Substitutions in an antibody Fv against a ferredoxin-type protein

The starting design is an antibody Fv modelled with loops from both VH and VL resting on its target, a 4Fe-4S ferredoxin-type domain-containing protein from Thermococci. All structures and binding changes here are computed from predicted interfaces, not measured.

Target: MLKESLCIGCGICAKACPFNAISIFEEEVRKIVFEPAKCGECEYECNDACPTHAIDGKPDDATLLFEYAHCARCGKKLKHVLKEAEYLSKKLESMGEDSQIAYLCDECKRKKIFDVATKYEGYLG

Starting design: VH: QVQLVQSGAEVKKPGASVKVSCKAFGYTFTSYNMHWVRQAPGQGLEWVGWISLDNGEARYAQKFQGRVTMTRDTSISTAYMELSRLRSDDTAVYYCARLYTGDYFYFDSWGQGTMVTVSS VL: DIQMTQSPSSVSASVGDRVTIACQASQYINKMLNWYQQRPGKAPQLLIYAASTLQSGVPSRFSGSGSGTDFTLTINSLQPEDFATYYCQQTYHFGYTFGGGTKLEIK

Computed backbone of the complex, before any changes:
């Protein structure tokens, strides 16, 4: 069974499947295709790999579409899909870290650190 | 004092273009990004887009793609917004706003606004 | 795009009243929500950032609270200068979406 509402579009299950029953396509959106007809005898590697436990046993036949995230500062398309970024931001927050990092490109992460340092110095004057 | 001073009111006909300027005072111009926000009469605030004042890269809200161009001239600390193919529903006050990007992002300084009226 | 929903769209109140304005985001925005005050004929001014942090010079009768998707602005003991329009804004995601505004009018 596939609990679509729990799937964050990370695609780790596709890498874990020994029979290539799960495929990822990077297009205008990320597409993840579940083809249970290709399943064989396995150890349910896709179940164990799923960080949100969206797969229980053999997955349903499905095609899921995921929008990419965009950098909060500059708007650049990120490598992560939006649900992935949301999941990561919540993990970062639970660790006491800056959760907005999940929505920044590498350049804008660096600029945020620099801006904090230089704007504090300007305050002290 | 941080200050953003915008160009004066404009009256345009449909189909024309308008270019609004925003001159910055009291800070290092290229250290901050400039955003543009508009407000139709009696309506709320609408984000138009932003420009990086150090390298000139700009991004626009989807609604304005293909009609808006944002530029800057660092030698005179001035940002520009040009809106083309004007129509009556582009009648609004256009604001420039400086984005603070430390731990949190917010508009910490606003221009006085430029009224653009589009009428036949 | 993130939708920011403000309520009420307008409110009538008297000097000395307490007013609460709500803002709801369509997606999680942590506490990256700002409040702006706009007096008639004037540009907006930053009132609160990071959901609850008052900008320098803002009177303590203003307070903000919330995180995630649900936020409030509270004005205790309204003063004549507080009759204005108030906007929330998210800056957690690109696009920096504003709420529709809440007009606070004198009763």
């Amino acid at each position: 069974m596939l609990k679509e509402s729990l799937c964050i579009g990370c695609g780790i299950c596709a890498k874990a499947c020994p029979f290539n029953a799960i495929s990822i396509f990077e297009e205008e959106v990320r597409k993840i295709v579940f083809e249970p007809a290709k399943c064989g005898e396995c150890e349910y590697e896709c179940n164990d790999a799923c960080p949100t436990h969206a797969i229980d046993g053999k997955p349903d036949d499905a095609t899921l579409l995921f929008e990419y995230a965009h950098c909060a500062r500059c708007g650049k398309k990120l490598k992560h899909v939006l649900k992935e970024a949301e999941y990561l931001s919540k993990k970062l927050e639970s660790m006491g870290e800056d959760s907005q990092i999940a929505y920044l490109c590498d350049e804008c992460k660096r600029k945020k650190i620099f801006d904090v340092a230089t704007k504090y110095e300007g305050y002290l004057g | 004092q941080v200050q953003l001073v915008q160009s004066g009111a404009e009256v345009k006909k449909p189909g024309a273009s308008v270019k609004v300027s925003c001159k910055a005072f009291g800070y290092t111009f290229t250290s901050y990004n400039m955003h543009w926000v508009r407000q139709a009469p009696g309506q709320g605030l609408e984000w138009v887009g932003w420009i990086s004042l150090d390298n000139g890269e700009a991004r626009y809200a989807q609604k304005f793609q293909g009609r808006v161009t944002m530029t800057r001239d660092t030698s005179i600390s001035t940002a520009y917004m040009e809106l083309s193919r004007l129509r009556s529903d582009d009648t609004a006050v256009y604001y420039c706003a400086r984005l603070y990007t430390g731990d949190y992002f917010y508009f910490d300084s606003w221009g006085q606004g430029t009224m653009v009226t589009v009428s036949s | 795009d993130i939708q920011m929903t403000q309520s009420p769209s307008s409110v009538s109140a008297s000097v000395g009243d307490r007013v609460t304005i709500a803002c709801q985001a369509s997606q999680y925005i942590n506490k990256m929500l700002n409040w702006y005050q706009q007096r008639p004929g004037k540009a907006p001014q930053l009132l609160i950032y990071a959901a609850s942090t008052l900008q320098s010079g803002v009177p303590s009768r203003f307070s903000g609270s919330g995180s995630g998707t649900d936020f409030t602005l509270t004005i205790n003991s309204l003063q004549p200068e507080d009759f204005a329009t108030y906007y929330c804004q998210q800056t957690y995601h690109f696009g920096y979406t504003f709420g529709g505004g809440t007009k606070l009018e004198i009763k």

Numbering is sequential along each chain. Antibody residues are marked VH or VL, and unmarked residues are the target's.

VH Trp50, VH Arg59, VH Phe105, VL Phe94 and VL Tyr96 gather around the target's Ala72–Gly75 loop. VL also meets the helical residues Glu93, Ser99, Gln100 and Tyr103, while VH reaches Asp115 and Lys119.

1. Q: VL Tyr92 hydrogen-bonds to Ser99 and Gln100 and lies against Gln100 and Tyr103. Does VL Y92V show enhanced predicted affinity over the starting design?
A: Yes, enhanced, and this mutant becomes the parent sequence. Valine keeps only the Tyr103 contact. The pose shifts, costing VL several hydrogen bonds but bringing VH Phe105 against Ala72 and Leu104. A smaller side chain may let the Fv settle better.

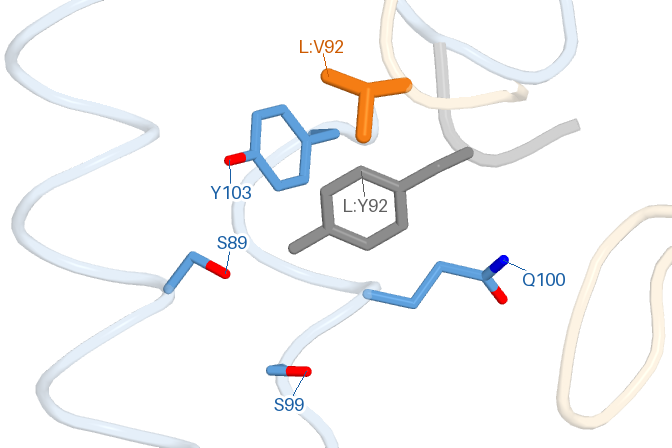
VL Y92V, with the old side chain gray, the new one orange, and target residues Ser89, Ser99, Gln100 and Tyr103 blue. The close-ups each come from a single predicted structure, whose polar contacts are dashed; the description keeps to bonds found in a majority of the models.

2. Q: VL Val92 touches Tyr103, and VL Phe94 covers Arg73, Cys74 and Gly75. How does VL V92H with VL F94L stack up against the parent sequence on predicted binding?
A: Far behind it. No reliable pose emerges, so contacts cannot explain the drop or apportion it between the substitutions.

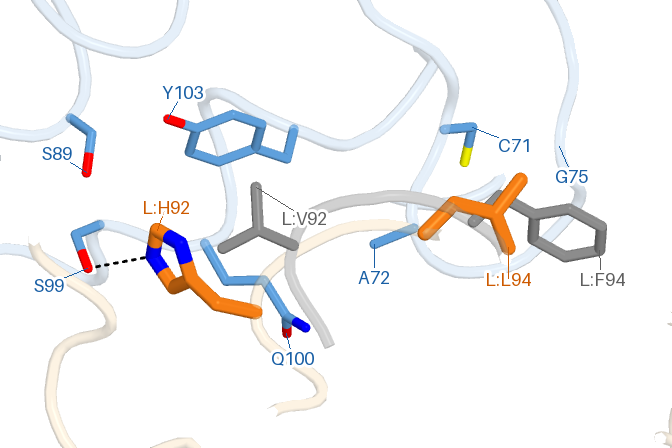
VL V92H and VL F94L, shown with Ala72, Gly75, Gln100 and Tyr103.

3. Q: VH Ser31 grazes Asp115, while VH Thr101 hydrogen-bonds to it and touches Arg73. Does VH S31R with VH T101D enhance predicted binding?
A: Yes, it enhances binding in the model, and both are carried forward. VH Arg31 forms a salt bridge with Asp115, and VH Asp101 with Arg73 and Lys119. Together these probably outweigh repulsion between VH Asp101 and nearby Asp115.

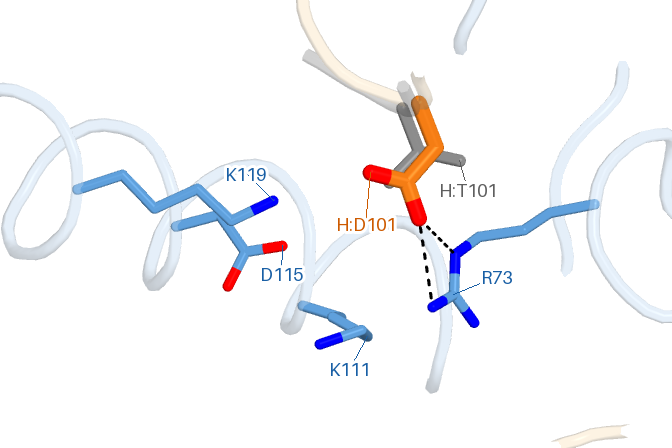
VH T101D, shown with Arg73, Asp115 and Lys119.

4. Q: VL Phe94 lies across Arg73–Gly75. Would you expect VL F94G to hold the target more firmly than the parent sequence does?
A: No, far less firmly, by prediction. Glycine only brushes Cys71 and Gly75, and VL Lys31 loses its salt bridge to Glu93. The ring apparently supplies important packing against the loop.

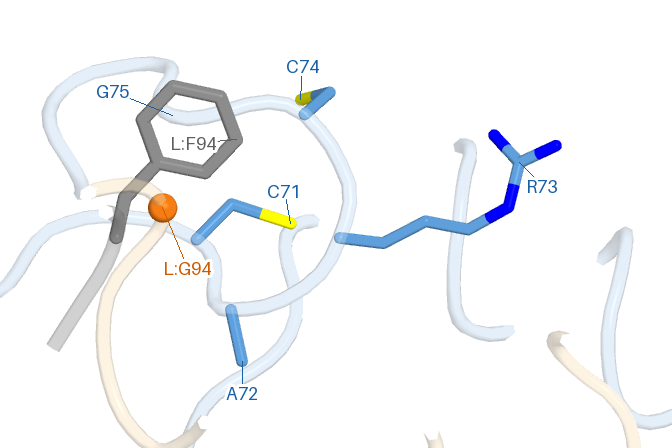
VL F94G beside the Cys71–Gly75 loop.

5. Q: VH Arg59 hydrogen-bonds to the Cys74 backbone and touches Gly75, and VL Tyr28 rests on Glu86 and Lys90. Does VH R59W with VL Y28Q show enhanced predicted affinity over the parent sequence?
A: No, greatly diminished. Both new residues keep their packing partners, but the Cys74 hydrogen bond disappears, as does VL Phe94's contact with Arg73. A looser grip on the loop is plausible, though neither substitution is isolated.

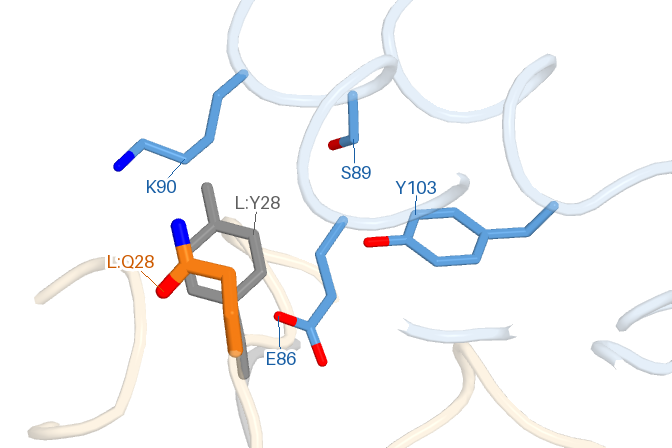
VL Y28Q, shown with Glu86 and Lys90.

6. Q: VH Asn33 scarcely reaches Arg73, and VL Tyr28 rests on Glu86 and Lys90. How does VH N33D with VL Y28F compare with the parent sequence on predicted binding?
A: Ahead of it, so both join the parent sequence. VH Asp33 presses against Arg73 in a salt bridge, while VL Phe28 keeps tyrosine's contacts. VH Trp50 gains a hydrogen bond to the Arg73 backbone and VH Asp54 pairs with Lys111, though VH Asp101 releases Lys119. Better charge pairing may explain the gain, but credit belongs to the pair.

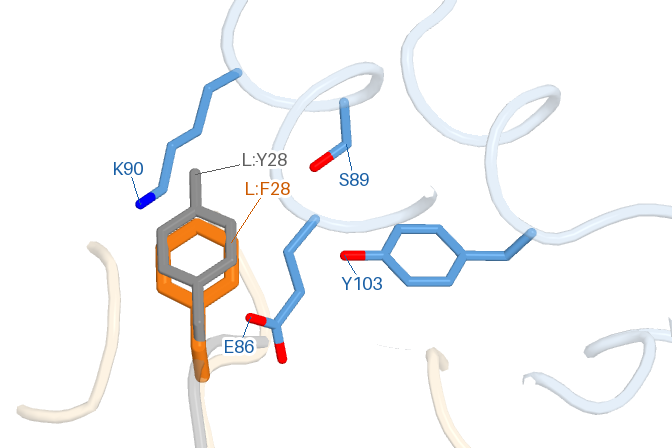
VL Y28F, shown with Glu86 and Lys90.

7. Q: VH Tyr32 leans on Ile113. Does VH Y32W enhance predicted binding?
A: No, it is essentially unaltered, and the parent sequence stays. Tryptophan meets Lys119, Tyr120 and Tyr123 instead, perhaps trading one patch for another of similar worth.

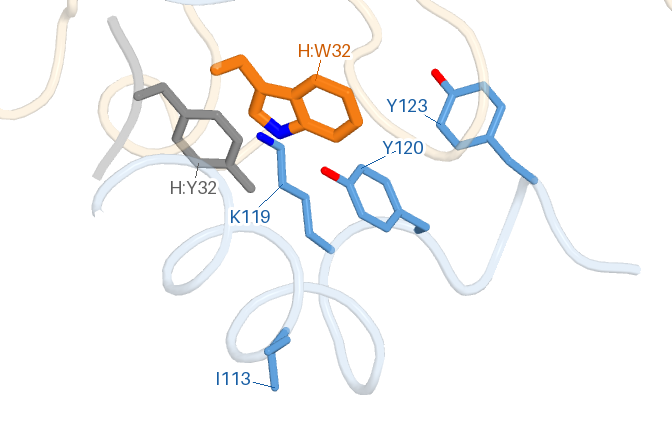
VH Y32W, shown with Ile113, Lys119, Tyr120 and Tyr123.

8. Q: VH Gly102's backbone hydrogen-bonds to Lys112, and VH Phe105 nestles among Ala72, Arg73, Gln100 and Leu104. Would you expect VH G102Q with VH F105V to hold the target more firmly?
A: No, far less firmly in the model. Glutamine keeps the backbone bond and adds contacts with Asp115 and Val116, but valine merely skims Gln100. Lost aromatic packing is the likelier cause, though the two are not separated.

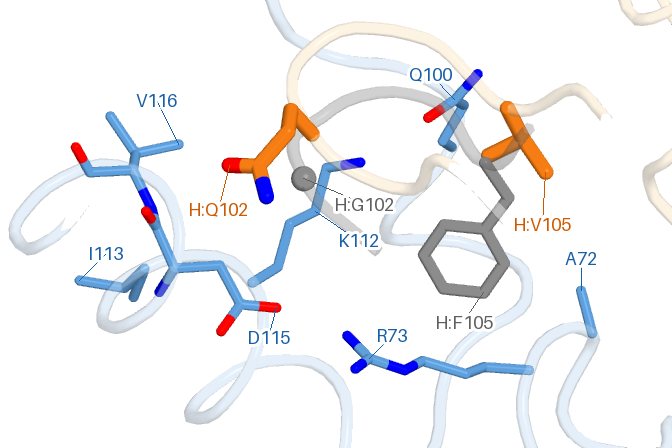
VH G102Q and VH F105V, shown with Ala72, Arg73, Gln100, Lys112 and Asp115.

9. Q: VH Tyr100 touches Ile113 and hydrogen-bonds to Asp115, and VL Phe94 covers Arg73–Gly75. Does VH Y100W with VL F94Q show enhanced predicted affinity over the parent sequence?
A: No, greatly diminished. Tryptophan finds no stable contact, and glutamine only grazes the loop. Either loss could contribute.

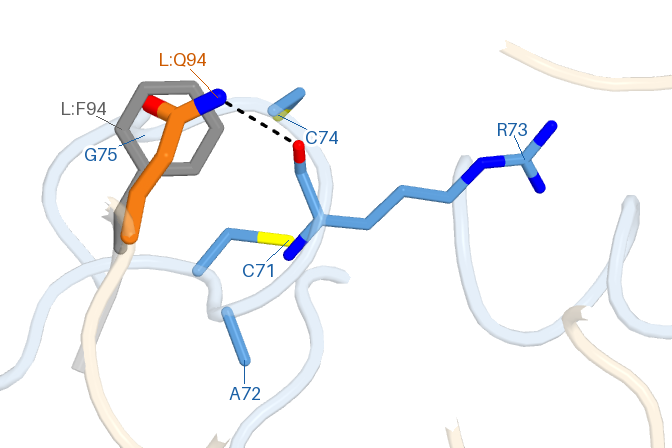
VL F94Q beside the Cys71–Gly75 loop.

10. Q: VL Met32 sits against Ser99 and Gln100, and VL Phe94 against Arg73–Gly75. How does VL M32E with VL F94M stack up against the parent sequence on predicted binding?
A: Far behind it. Glutamate hydrogen-bonds to Gln100 in place of the packing, while VL Met94 keeps the ring's partners. A flexible chain may replace the ring poorly, or the new charge may be costly to bury.

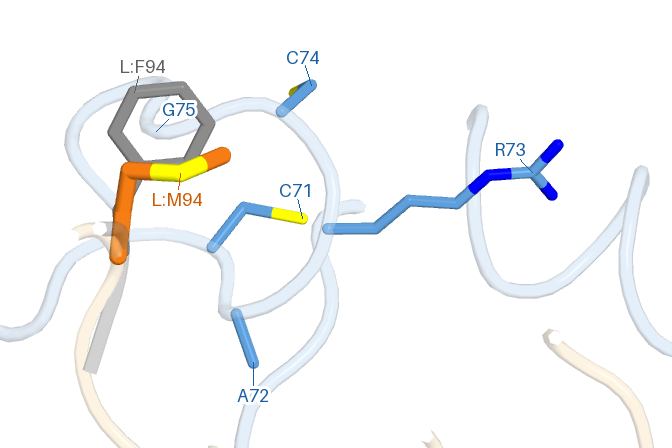
VL F94M beside the Cys71–Gly75 loop.

11. Q: VH Asp101 pairs with Arg73, touches Lys112 and shares a backbone hydrogen bond with Ile113. Does VH D101S enhance predicted binding?
A: No, it is about the same, and aspartate stays. Serine touches and hydrogen-bonds to Arg73. With VH Asp33 present, a second negative charge here may be dispensable.

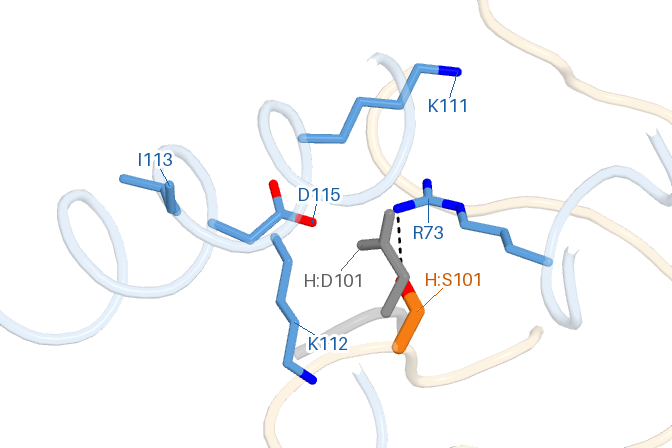
VH D101S, shown with Arg73, Lys112 and Ile113.

12. Q: VL Phe28 rests on Glu86 and Lys90, and VL Lys31 forms a salt bridge with Glu93. Would you expect VL F28Q with VL K31I to hold the target more firmly?
A: No, less firmly, by prediction. Glutamine keeps both neighbours, but isoleucine hardly reaches Glu93. The missing salt bridge is a plausible cause, although losing the ring may also count.

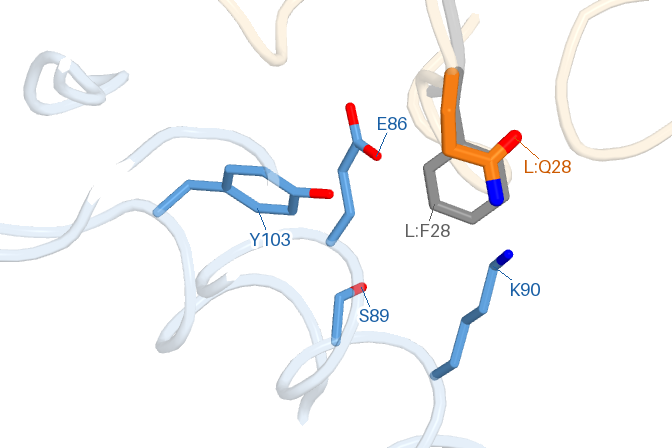
VL F28Q, shown with Glu86 and Lys90.

13. Q: VH Trp50 covers Cys74 and hydrogen-bonds to the Arg73 backbone, while VL Lys31 pairs with Glu93. Does VH W50E with VL K31Y show enhanced predicted affinity over the parent sequence?
A: No, greatly diminished. Glutamate only brushes Arg73, and tyrosine touches Glu93 without a salt bridge. Lost loop packing and lost charge pairing could both matter.

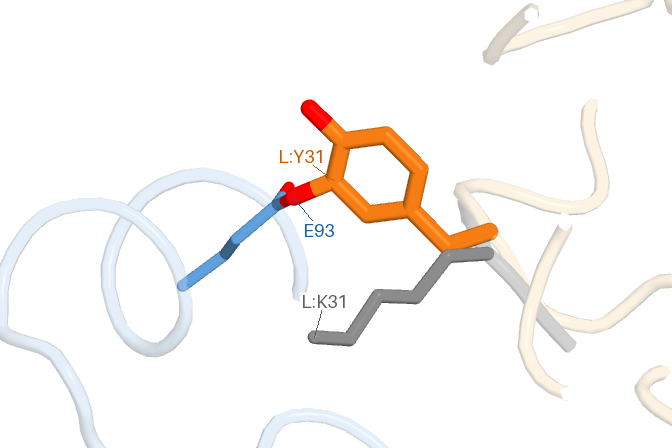
VL K31Y beside Glu93.

14. Q: VL Asn30 hydrogen-bonds to Ser89's side chain and backbone. How does VL N30H compare with the parent sequence on predicted binding?
A: Behind it. Histidine hydrogen-bonds to Ser89 and Glu93 and reaches Lys90 and Tyr103, but the Ser89 backbone bond goes, as does VH Tyr104's bond to Glu93. Asparagine's compact fit may be worth more than broader contact.

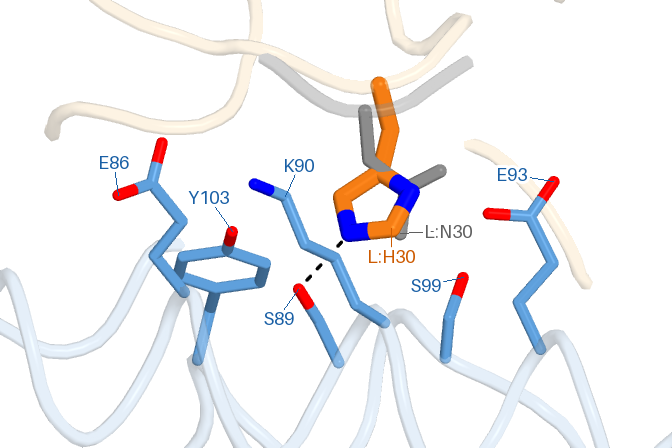
VL N30H, shown with Ser89, Lys90, Glu93 and Tyr103.

15. Q: VL Val92 touches Tyr103. Does VL V92Y enhance predicted binding?
A: No, it sharply reduces it. Tyrosine still meets Tyr103, but VH Trp50 loses its bond to Arg73 and VH Asp54 its bridge to Lys111. As the first mutant suggests, bulk here may disturb how the whole Fv sits.

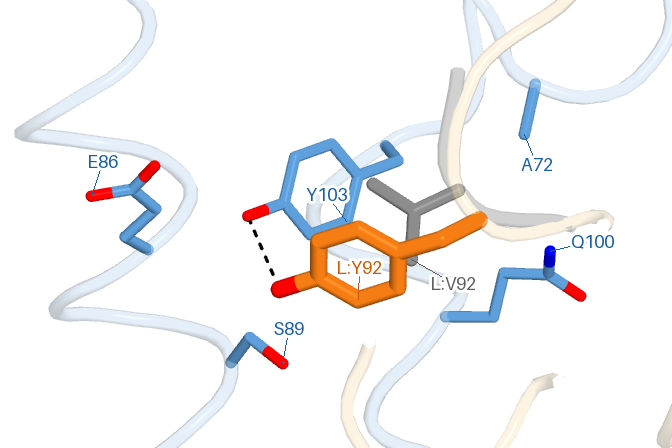
VL V92Y, shown with Gln100 and Tyr103.

16. Q: VL Met32 lies against Ser99 and Gln100. Would you expect VL M32L to hold the target more firmly?
A: No, less firmly in the model. Leucine keeps Gln100 but exchanges Ser99 for Tyr103. Its branched shape may fit less well, though the contacts give no clear reason.

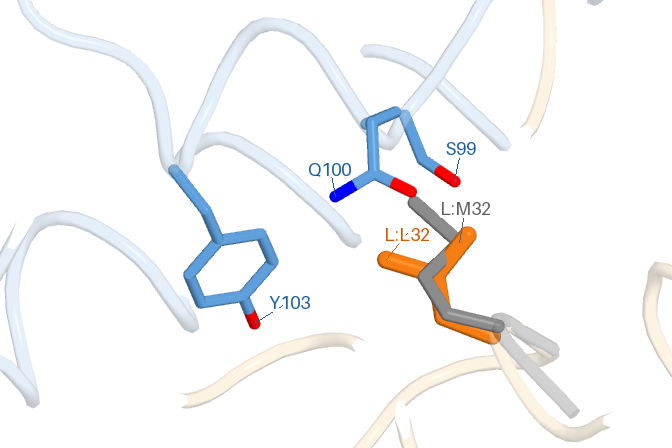
VL M32L, shown with Ser99, Gln100 and Tyr103.

The best design is mutant 6, carrying VH S31R, VH N33D, VH T101D, VL Y28F and VL Y92V. Its predicted binding is far better than the starting design's, and its interface is modelled with confidence.

Final design: VH: QVQLVQSGAEVKKPGASVKVSCKAFGYTFTRYDMHWVRQAPGQGLEWVGWISLDNGEARYAQKFQGRVTMTRDTSISTAYMELSRLRSDDTAVYYCARLYDGDYFYFDSWGQGTMVTVSS VL: DIQMTQSPSSVSASVGDRVTIACQASQFINKMLNWYQQRPGKAPQLLIYAASTLQSGVPSRFSGSGSGTDFTLTINSLQPEDFATYYCQQTVHFGYTFGGGTKLEIK

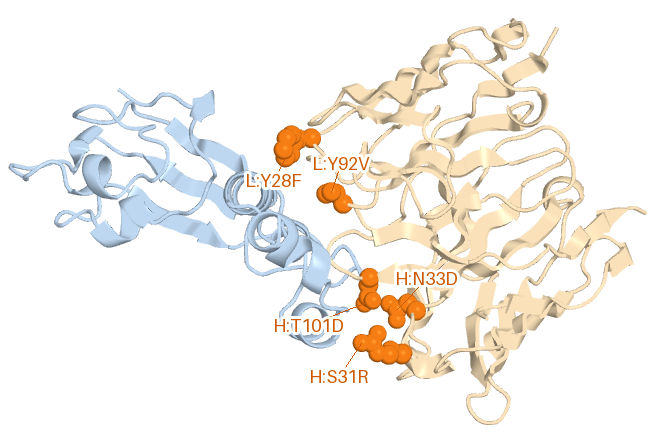
The final complex, with the target pale blue, the Fv pale orange, and side chains that differ from the start as orange spheres.

What does this target want from a binder? The predictions favor aromatic packing around the Ala72–Gly75 loop. The evidence is clearest for VL Phe94, since VH Trp50 and VH Phe105 change only in double mutants. The same caution applies to keeping VH Arg59 at the loop and VH Tyr100 at Asp115.

They also favor complementary charges: VH Asp33 at Arg73, VH Asp54 at Lys111 and VL Lys31 at Glu93, though none is tested alone. VH position 101 accepts aspartate or serine, and VH position 32 tyrosine or tryptophan. Along the helices, the preference is for compact VL Val92, small polar VL Asn30 and flexible VL Met32.

The predictions argue against a bulky ring at VL position 92, against stripping aromatics from around the loop, and against assuming that more contacts mean tighter binding.